The target was the iron-sulfur cluster assembly protein CyaY from Betaproteobacteria.

Target sequence: MLPDNLSMRAASPAGVVPVPISMNDRDFLLASQTVLDTVRDAFDDSGLGDALLTGNVLTLEFDDGSQIIVNRHEASQEVWVAARAGGFHFRQQDGVWRDTRDQAELMERLAGLISGQAGERFSF

Starting minibinder sequence: MSKEEQMRKELEEFFSAFLKMNEKVLRIAGAMGADQEVYDAMAEQFSDKIRAVARKRGEKYGAEELAEKIEKKALEKLKEIFKRVLSEQ

Co-folded model of the target and the binder:
Amino acid sequence: MLPDNLSMRAASPAGVVPVPISMNDRDFLLASQTVLDTVRDAFDDSGLGDALLTGNVLTLEFDDGSQIIVNRHEASQEVWVAARAGGFHFRQQDGVWRDTRDQAELMERLAGLISGQAGERFSF
Amino acid sequence: MSKEEQMRKELEEFFSAFLKMNEKVLRIAGAMGADQEVYDAMAEQFSDKIRAVARKRGEKYGAEELAEKIEKKALEKLKEIFKRVLSEQ
């Protein structure tokens, strides 16, 4: 948390505690970057299409021109996946990225989505 | 059928399917709350694919000028799709 805003104005000197950038925010940025980089590299290595990572948005383009979009969304601390099969939201739970609806693991779900759109098996 | 006519048919069939499929994914992204950064990334990659496919076919059939015209038409249709989807958000 950058500011808990009100505390800094009203607190006595003895009550002021330095508040660093939240460890959850840093953990999210590092973990989500790892997801984007890992998926990009694996997809590029697969030969199934082309990956392009621009800022927070990873696009996976298949030979038929269809796409999967993997987006990290800092405000919600989620990774979002938009694919032909639908939209999916993932949050970290105990170090694992889990679908917010059914708890499926991110990399496993994404491998299935990629396989489905490629028409051939893909695994990480 | 002439080389140009065959190329035109191949490009039209590919771009028709390409635009339809990717409009679906674009709508899914919008429903998820995609922002302009997401839309810009999608538009860039869709545009790059249209150009690459048109250029490859134009070279294959020796009909680069016609392929360029078809490319421009597909890019205009892509712009229309983005405008339509964004207006629905």

All structures and effects described here were predicted by computation, and none was measured.

## Round 1: Position 37

Changing Glu37 to Asp, in the binder's second helix, weakened predicted binding relative to the starting design, which served as the first parent sequence. Glu37 had formed hydrogen bonds with the backbone and side chain of target Asn56 and had rested against Asn56 and Val57. The variant could not be placed reliably on the target. Aspartate keeps the charge but is one methylene shorter, which suggested that reach mattered here.

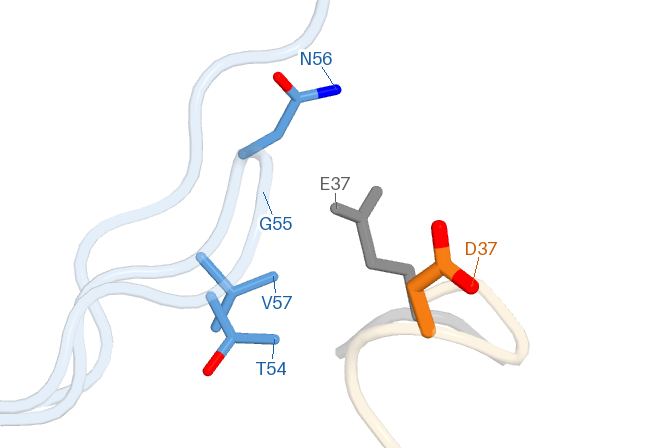
Glu37 to Asp near target Thr54, Gly55, Asn56 and Val57, with the old side chain in gray, the new one in orange and target residues in blue. Dashes in these pictures mark polar contacts in a single prediction; the description keeps to bonds found in a majority of the models.

## Round 2: Position 49

The edit of Lys49 to Tyr, also in helix 2, ranked far worse than the parent sequence. The lysine had lain against target Glu61 and formed a salt bridge with it, whereas the tyrosine variant had no dependable binding mode. Loss of the charge may have contributed, as may the difficulty of fitting a rigid aromatic ring against this acidic patch.

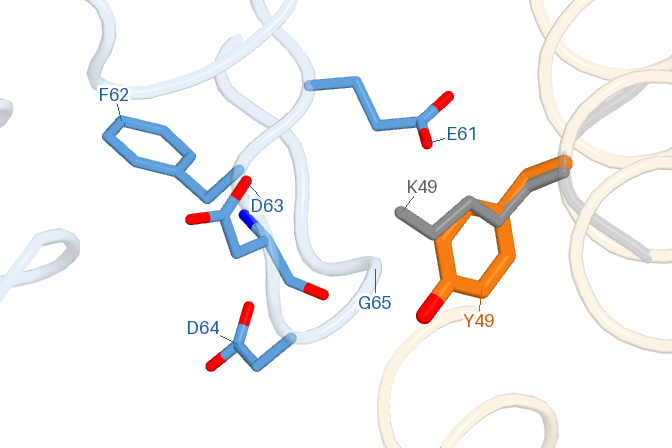
Lys49 to Tyr, superimposed on the parent's pose, beside target residues Glu61 through Gly65.

## Round 3: Positions 18 and 32

Two edits in helix 1, Phe18 to Leu and Met32 to Tyr, were together strongly disfavored by the calculation. In the parent, Phe18 covered target Gly65, and Met32 lay across the target strands bearing Trp80 through Ala82 and Gly87 through His89. Leucine offers less flat surface than phenylalanine, and tyrosine adapts to its surroundings less readily than methionine. Either could have been responsible, and the variant's position was too uncertain to distinguish them.

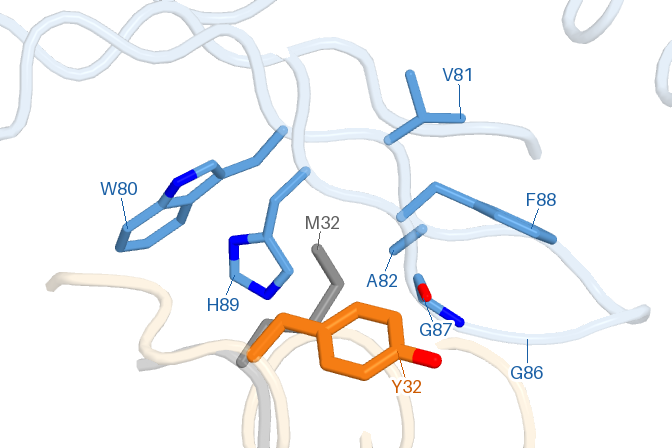
Met32 to Tyr, overlaid on the parent's pose, with target Trp80 through Ala82 and Gly86 through His89.

## Round 4: Positions 38 and 49

With Val38 changed to Ala and Lys49 to Arg, predicted binding was much weaker. Val38 had packed from helix 2 onto target Val57 and Asn71, while Lys49 had paired with target Glu61. No reliable complex emerged for the variant. Alanine may have left a gap, or arginine may have presented its charge in an unsuitable geometry, but the two effects were not separated.

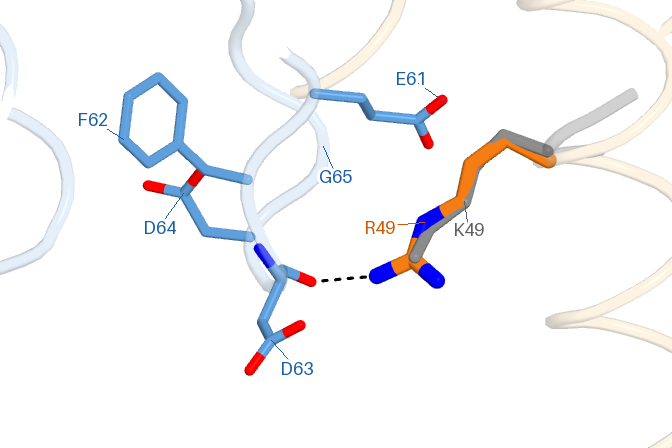
Lys49 to Arg alongside target residues Glu61 through Gly65.

## Round 5: Position 22

Lengthening Asn22 to Gln in helix 1 was predicted to destabilize the complex severely. Asn22 had made a hydrogen bond to the backbone of target Gly65, and after the edit the binder's placement became uncertain. Because glutamine retains the amide, its added length was the likely cause: a backbone partner has little freedom to move and meet a displaced side chain.

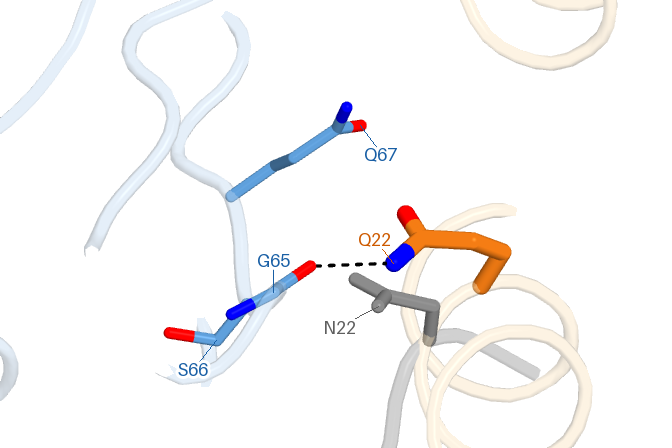
Asn22 to Gln with target Gly65, Ser66 and Gln67.

## Round 6: Position 37

The change of Glu37 to His ranked worse than the parent sequence. The glutamate's hydrogen bonds to target Asn56 had no identifiable counterpart, since the variant was not docked with confidence. Histidine can form hydrogen bonds and aspartate carries the same charge as glutamate, yet neither substituted well. This turn of the target appeared to prefer a carboxylate on a longer, flexible arm.

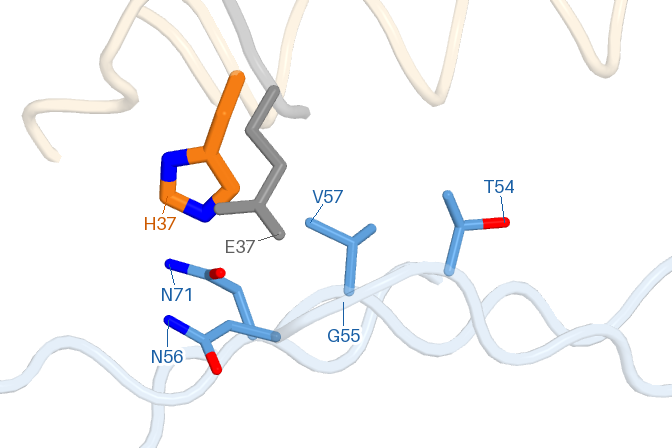
Glu37 to His near target Thr54 through Val57 and Asn71.

## Round 7: Position 18

The calculation strongly disfavored Phe18 to Asp, and the starting design remained the parent sequence. The phenyl ring had lain on target Gly65, where the absence of a side chain exposes the backbone. Aspartate would cover little of that surface and would bring a negative charge near target Asp64, although no trustworthy model of the variant complex was available to confirm this reading.

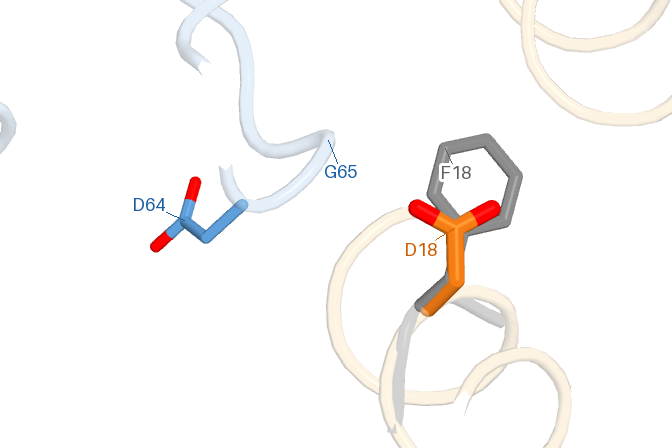
Phe18 to Asp, placed on the parent's pose, next to target Asp64 and Gly65.

## Round 8: Position 44

Changing Glu44 to Lys in helix 2 gave stronger predicted binding, and this variant became the parent sequence. The glutamate had made no consistent contact with the target, and the lysine only grazed target Leu52. So slight a contact did not readily explain the gain. Reversing a negative charge near a largely acidic target face may have helped.

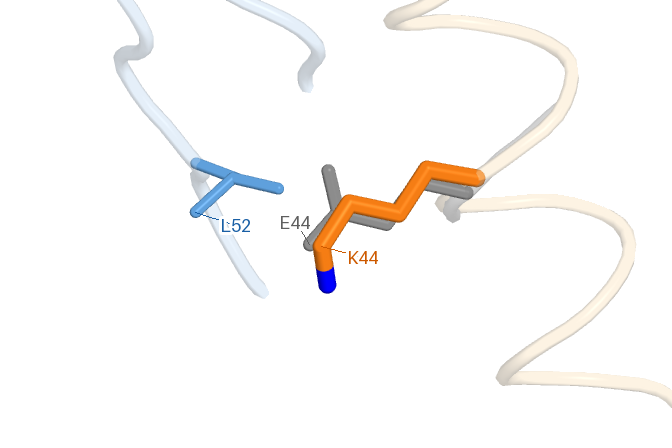
Glu44 to Lys beside target Leu52.

## Round 9: Position 22

When Asn22 was changed to Glu, the modelled interface deteriorated sharply, and the edit was dropped. In the current parent, Asn22 formed hydrogen bonds to the backbone of target Gly65 and Gln67; the variant found no convincing orientation. Glutamate shares the extra length of glutamine and cannot donate a hydrogen bond when ionized, so both substitutions pointed to a preference for a short amide.

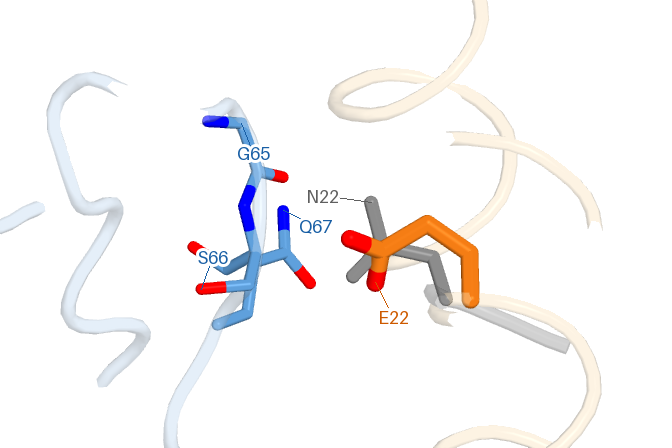
Asn22 to Glu with target Gly65, Ser66 and Gln67.

## Round 10: Position 48

The helix 2 edit Asp48 to Arg ranked far better and was carried forward. Asp48 had lacked any persistent target contact, and the arginine made only a glancing one with target Leu52, too little to account for so large an effect. Longer-range electrostatics offered a plausible explanation, since this helix faced target strands carrying Asp50 and Glu61, but no salt bridge from Arg48 was seen.

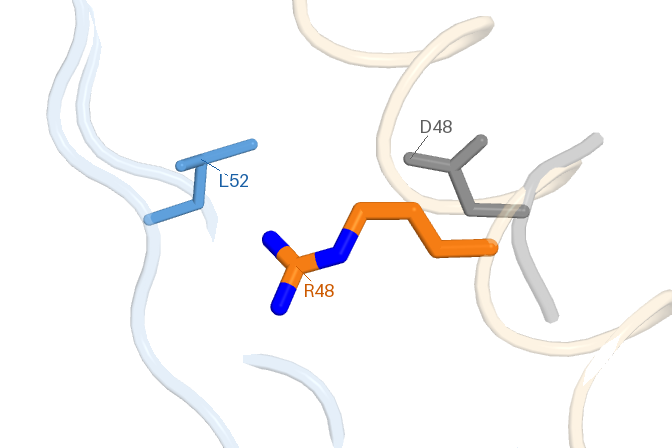
Asp48 to Arg beside target Leu52.

## Round 11: Positions 44 and 45

Together, Lys44 to Leu and Gln45 to Ala were predicted to stabilize the complex, and both entered the parent sequence. Lys44 had by now settled against target Leu52, and leucine kept that contact with a wholly nonpolar side chain. Gln45 had made a hydrogen bond to the backbone of target Asp50 and touched Leu52, Thr59, Glu61 and Gln67, whereas alanine met only Thr59. The glutamine's wider network was therefore dispensable in this setting. Better hydrophobic pairing or alanine's high helix propensity could have supplied the gain.

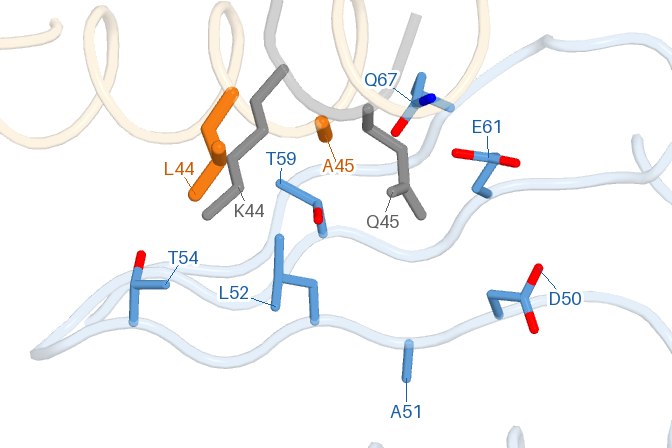
Gln45 to Ala and Lys44 to Leu among target residues including Asp50, Leu52, Thr59, Glu61 and Gln67.

## Round 12: Positions 18 and 52

On changing Phe18 to Met and Ala52 to Lys, the modelled interface improved, and both edits were retained. Methionine preserved the packing on target Gly65, so an aromatic ring was not essential there. Binder Ala52, in helix 2, had made no regular contact, but the lysine formed a salt bridge with target Asp50. Binder Lys49 also came to rest on target Gly65. The new ion pair was an attractive explanation, though it was not tested alone.

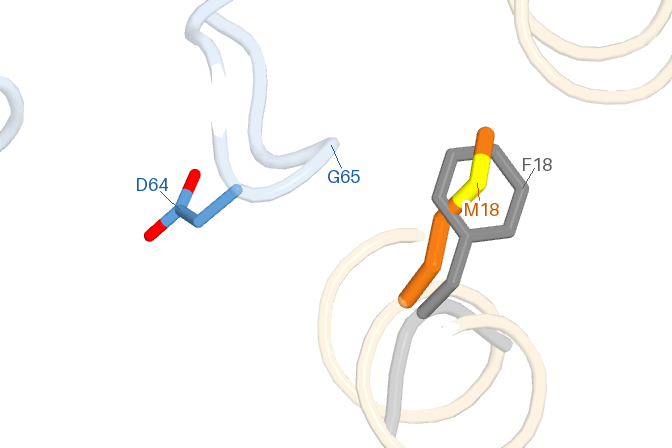
Phe18 to Met next to target Asp64 and Gly65.

## Round 13: Positions 24, 30 and 44

The combination of Lys24 to Gln, Gly30 to Lys and Leu44 to Glu left predicted binding about the same, and the parent sequence was kept. In helix 1, position 24 lost a marginal contact with target Arg84, and position 30 had no lasting partner before or after. Glu44 only brushed target Leu52, against which leucine had packed. Either that packing mattered little, or the other edits offset its loss and the returning negative charge.

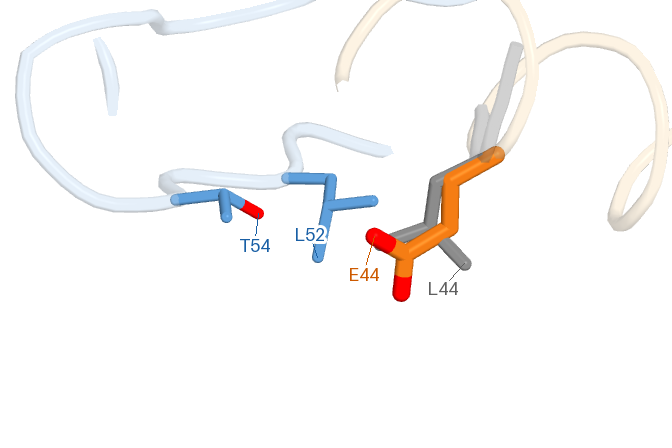
Leu44 to Glu near target Leu52 and Thr54.

## Round 14: Positions 33 and 38

Changing Gly33 to Val, in the loop after helix 1, along with Val38 to Trp made predicted binding far weaker, and neither edit was kept. Val33 pressed on target Trp80, which glycine had scarcely reached, while Trp38 retained target Val57 but lost Asn71. Elsewhere, binder Met32 lost target Gly87 and Phe88, and binder Glu37 lost target Val57. New contacts, including hydrogen bonds from binder Asn22 and Lys24 to the target backbone at Gln67 and Arg84, did not compensate. The added bulk probably shifted the binder on the sheet.

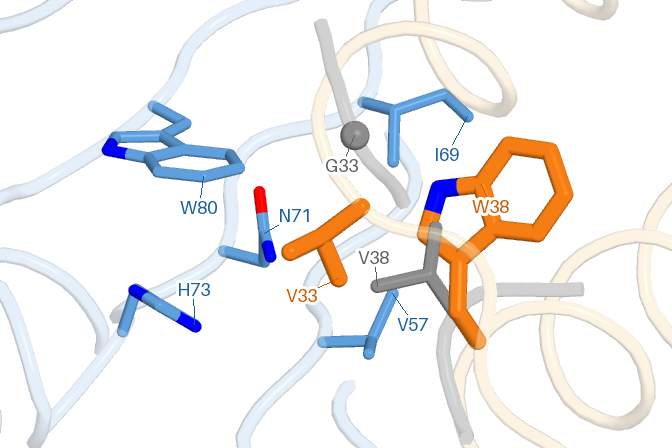
Val38 to Trp and Gly33 to Val with target Val57, Ile69, Asn71, His73 and Trp80.

## Round 15: Positions 28 and 49

A variant carrying Ile28 to Leu and Lys49 to Asn ranked roughly level with the parent sequence and did not replace it. From helix 1, Leu28 kept the contacts with target Ala82 and Gly86 and added Gly87. Asn49 stayed against target Glu61 but no longer reached Gly65. Among other adjustments, binder Asn22 gained a hydrogen bond to target Gln67, and binder Met32 lost target Phe88. A positive charge at position 49 thus seemed unnecessary in this background, although gains and losses may have cancelled.

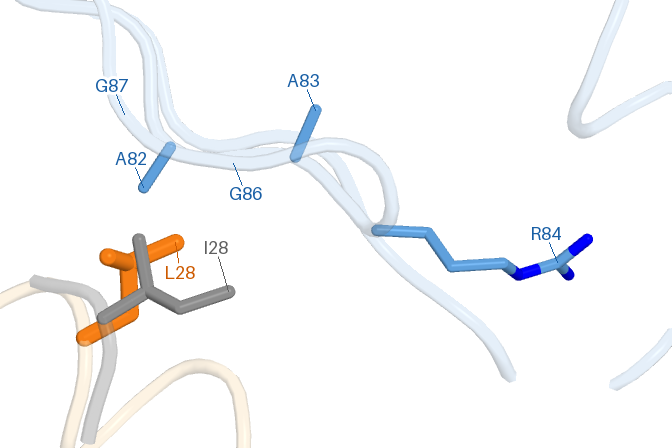
Ile28 to Leu near target Ala82, Ala83, Arg84, Gly86 and Gly87.

## Round 16: Positions 32 and 46

The pairing of Met32 to Phe with Phe46 to Tyr was disfavored by the calculation and was set aside. Phe32 still touched target Gly87 and His89, reached Arg101 and made a hydrogen bond to His89 through its own backbone, but it gave up Trp80, Val81, Ala82 and Phe88. In helix 2, Tyr46 lay on target Gln67 as phenylalanine had. As in round 3, a ring seemed a poor substitute for the flexible methionine, though a second edit was present on both occasions.

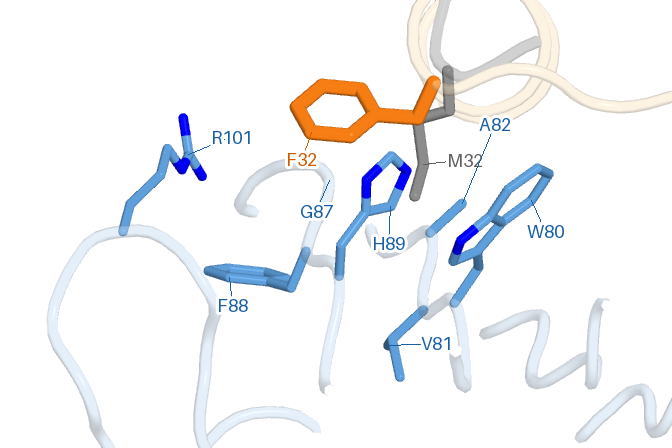
Met32 to Phe with target Trp80 through Ala82, Gly87 through His89, and Arg101.

## Round 17: Positions 24, 30 and 46

With Lys24 changed to Gln, Gly30 to Lys and Phe46 to Ala, predicted binding was stronger, and all three edits were adopted. Gln24 skimmed target Arg84 much as lysine had, and Lys30 found no stable partner. Phe46 had packed on target Gln67, whereas alanine touched Gln67 and Glu61 only lightly. Meanwhile, the backbone of binder Met42 gained a hydrogen bond to target Gln67, and binder Lys49 reached target Asp63 and bonded to its backbone.

Removing the ring may have let helix 2 settle more closely. The other two edits had also appeared in the neutral variant of round 13, which hinted at a role for Ala46, but Leu44 to Glu could have masked a benefit from them there.

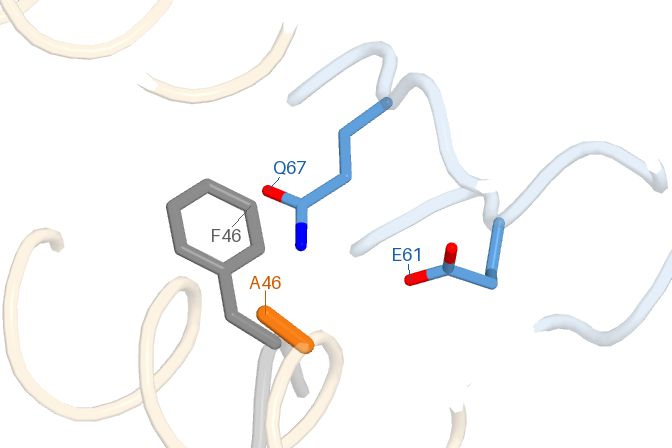
Phe46 to Ala beside target Glu61 and Gln67.

## The final design and the target's preferences

The variant from round 17 was the best of the series. It ranked far better than the starting design, and its interface was predicted with confidence. It differed from the start by Met18, Gln24, Lys30, Leu44, Ala45, Ala46, Arg48 and Lys52.

Final sequence: MSKEEQMRKELEEFFSAMLKMNEQVLRIAKAMGADQEVYDAMALAASRKIRKVARKRGEKYGAEELAEKIEKKALEKLKEIFKRVLSEQ

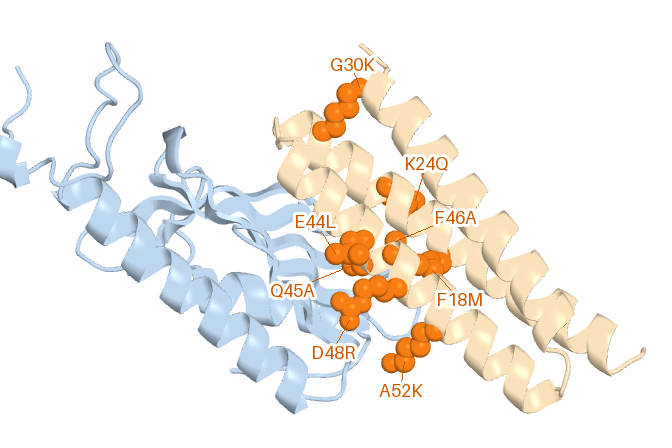
The whole final complex, with the target in pale blue, the binder in pale orange and side chains that differ from the start as orange spheres.

The predictions favored two helices laid across the target's sheet, with helix 1 supplying mainly nonpolar contacts. Binder Phe14, Met18 and Met21 covered the target from Asp64 to Ser66, binder Val25 and Ile28 met target Ala82 and Arg84, and the flexible Met32 spanned the target strands containing Trp80 and His89. Asparagine was preferred to longer side chains at position 22, although it was not among the final model's contacts.

On helix 2, the calculation favored a glutamate at position 37 to reach target Asn56, and aliphatic side chains at 38, 41, 42 and 44 against target Asn71, Val57, Ile69 and Leu52, respectively. Alanines at 45 and 46 belonged to favored combinations. Toward the target's acidic residues Asp50, Glu61 and Asp63, the preferred design carried positive charges at 48, 49 and 52, with the clearest evidence for Arg48.

The predictions argued against aspartate at 18, glutamine or glutamate at 22, aspartate or histidine at 37, and tyrosine at 49. Less certainly, because the edits came in pairs, they also disfavored aromatic rings at 32, added bulk at 33 and 38, and alanine at 38 combined with arginine at 49.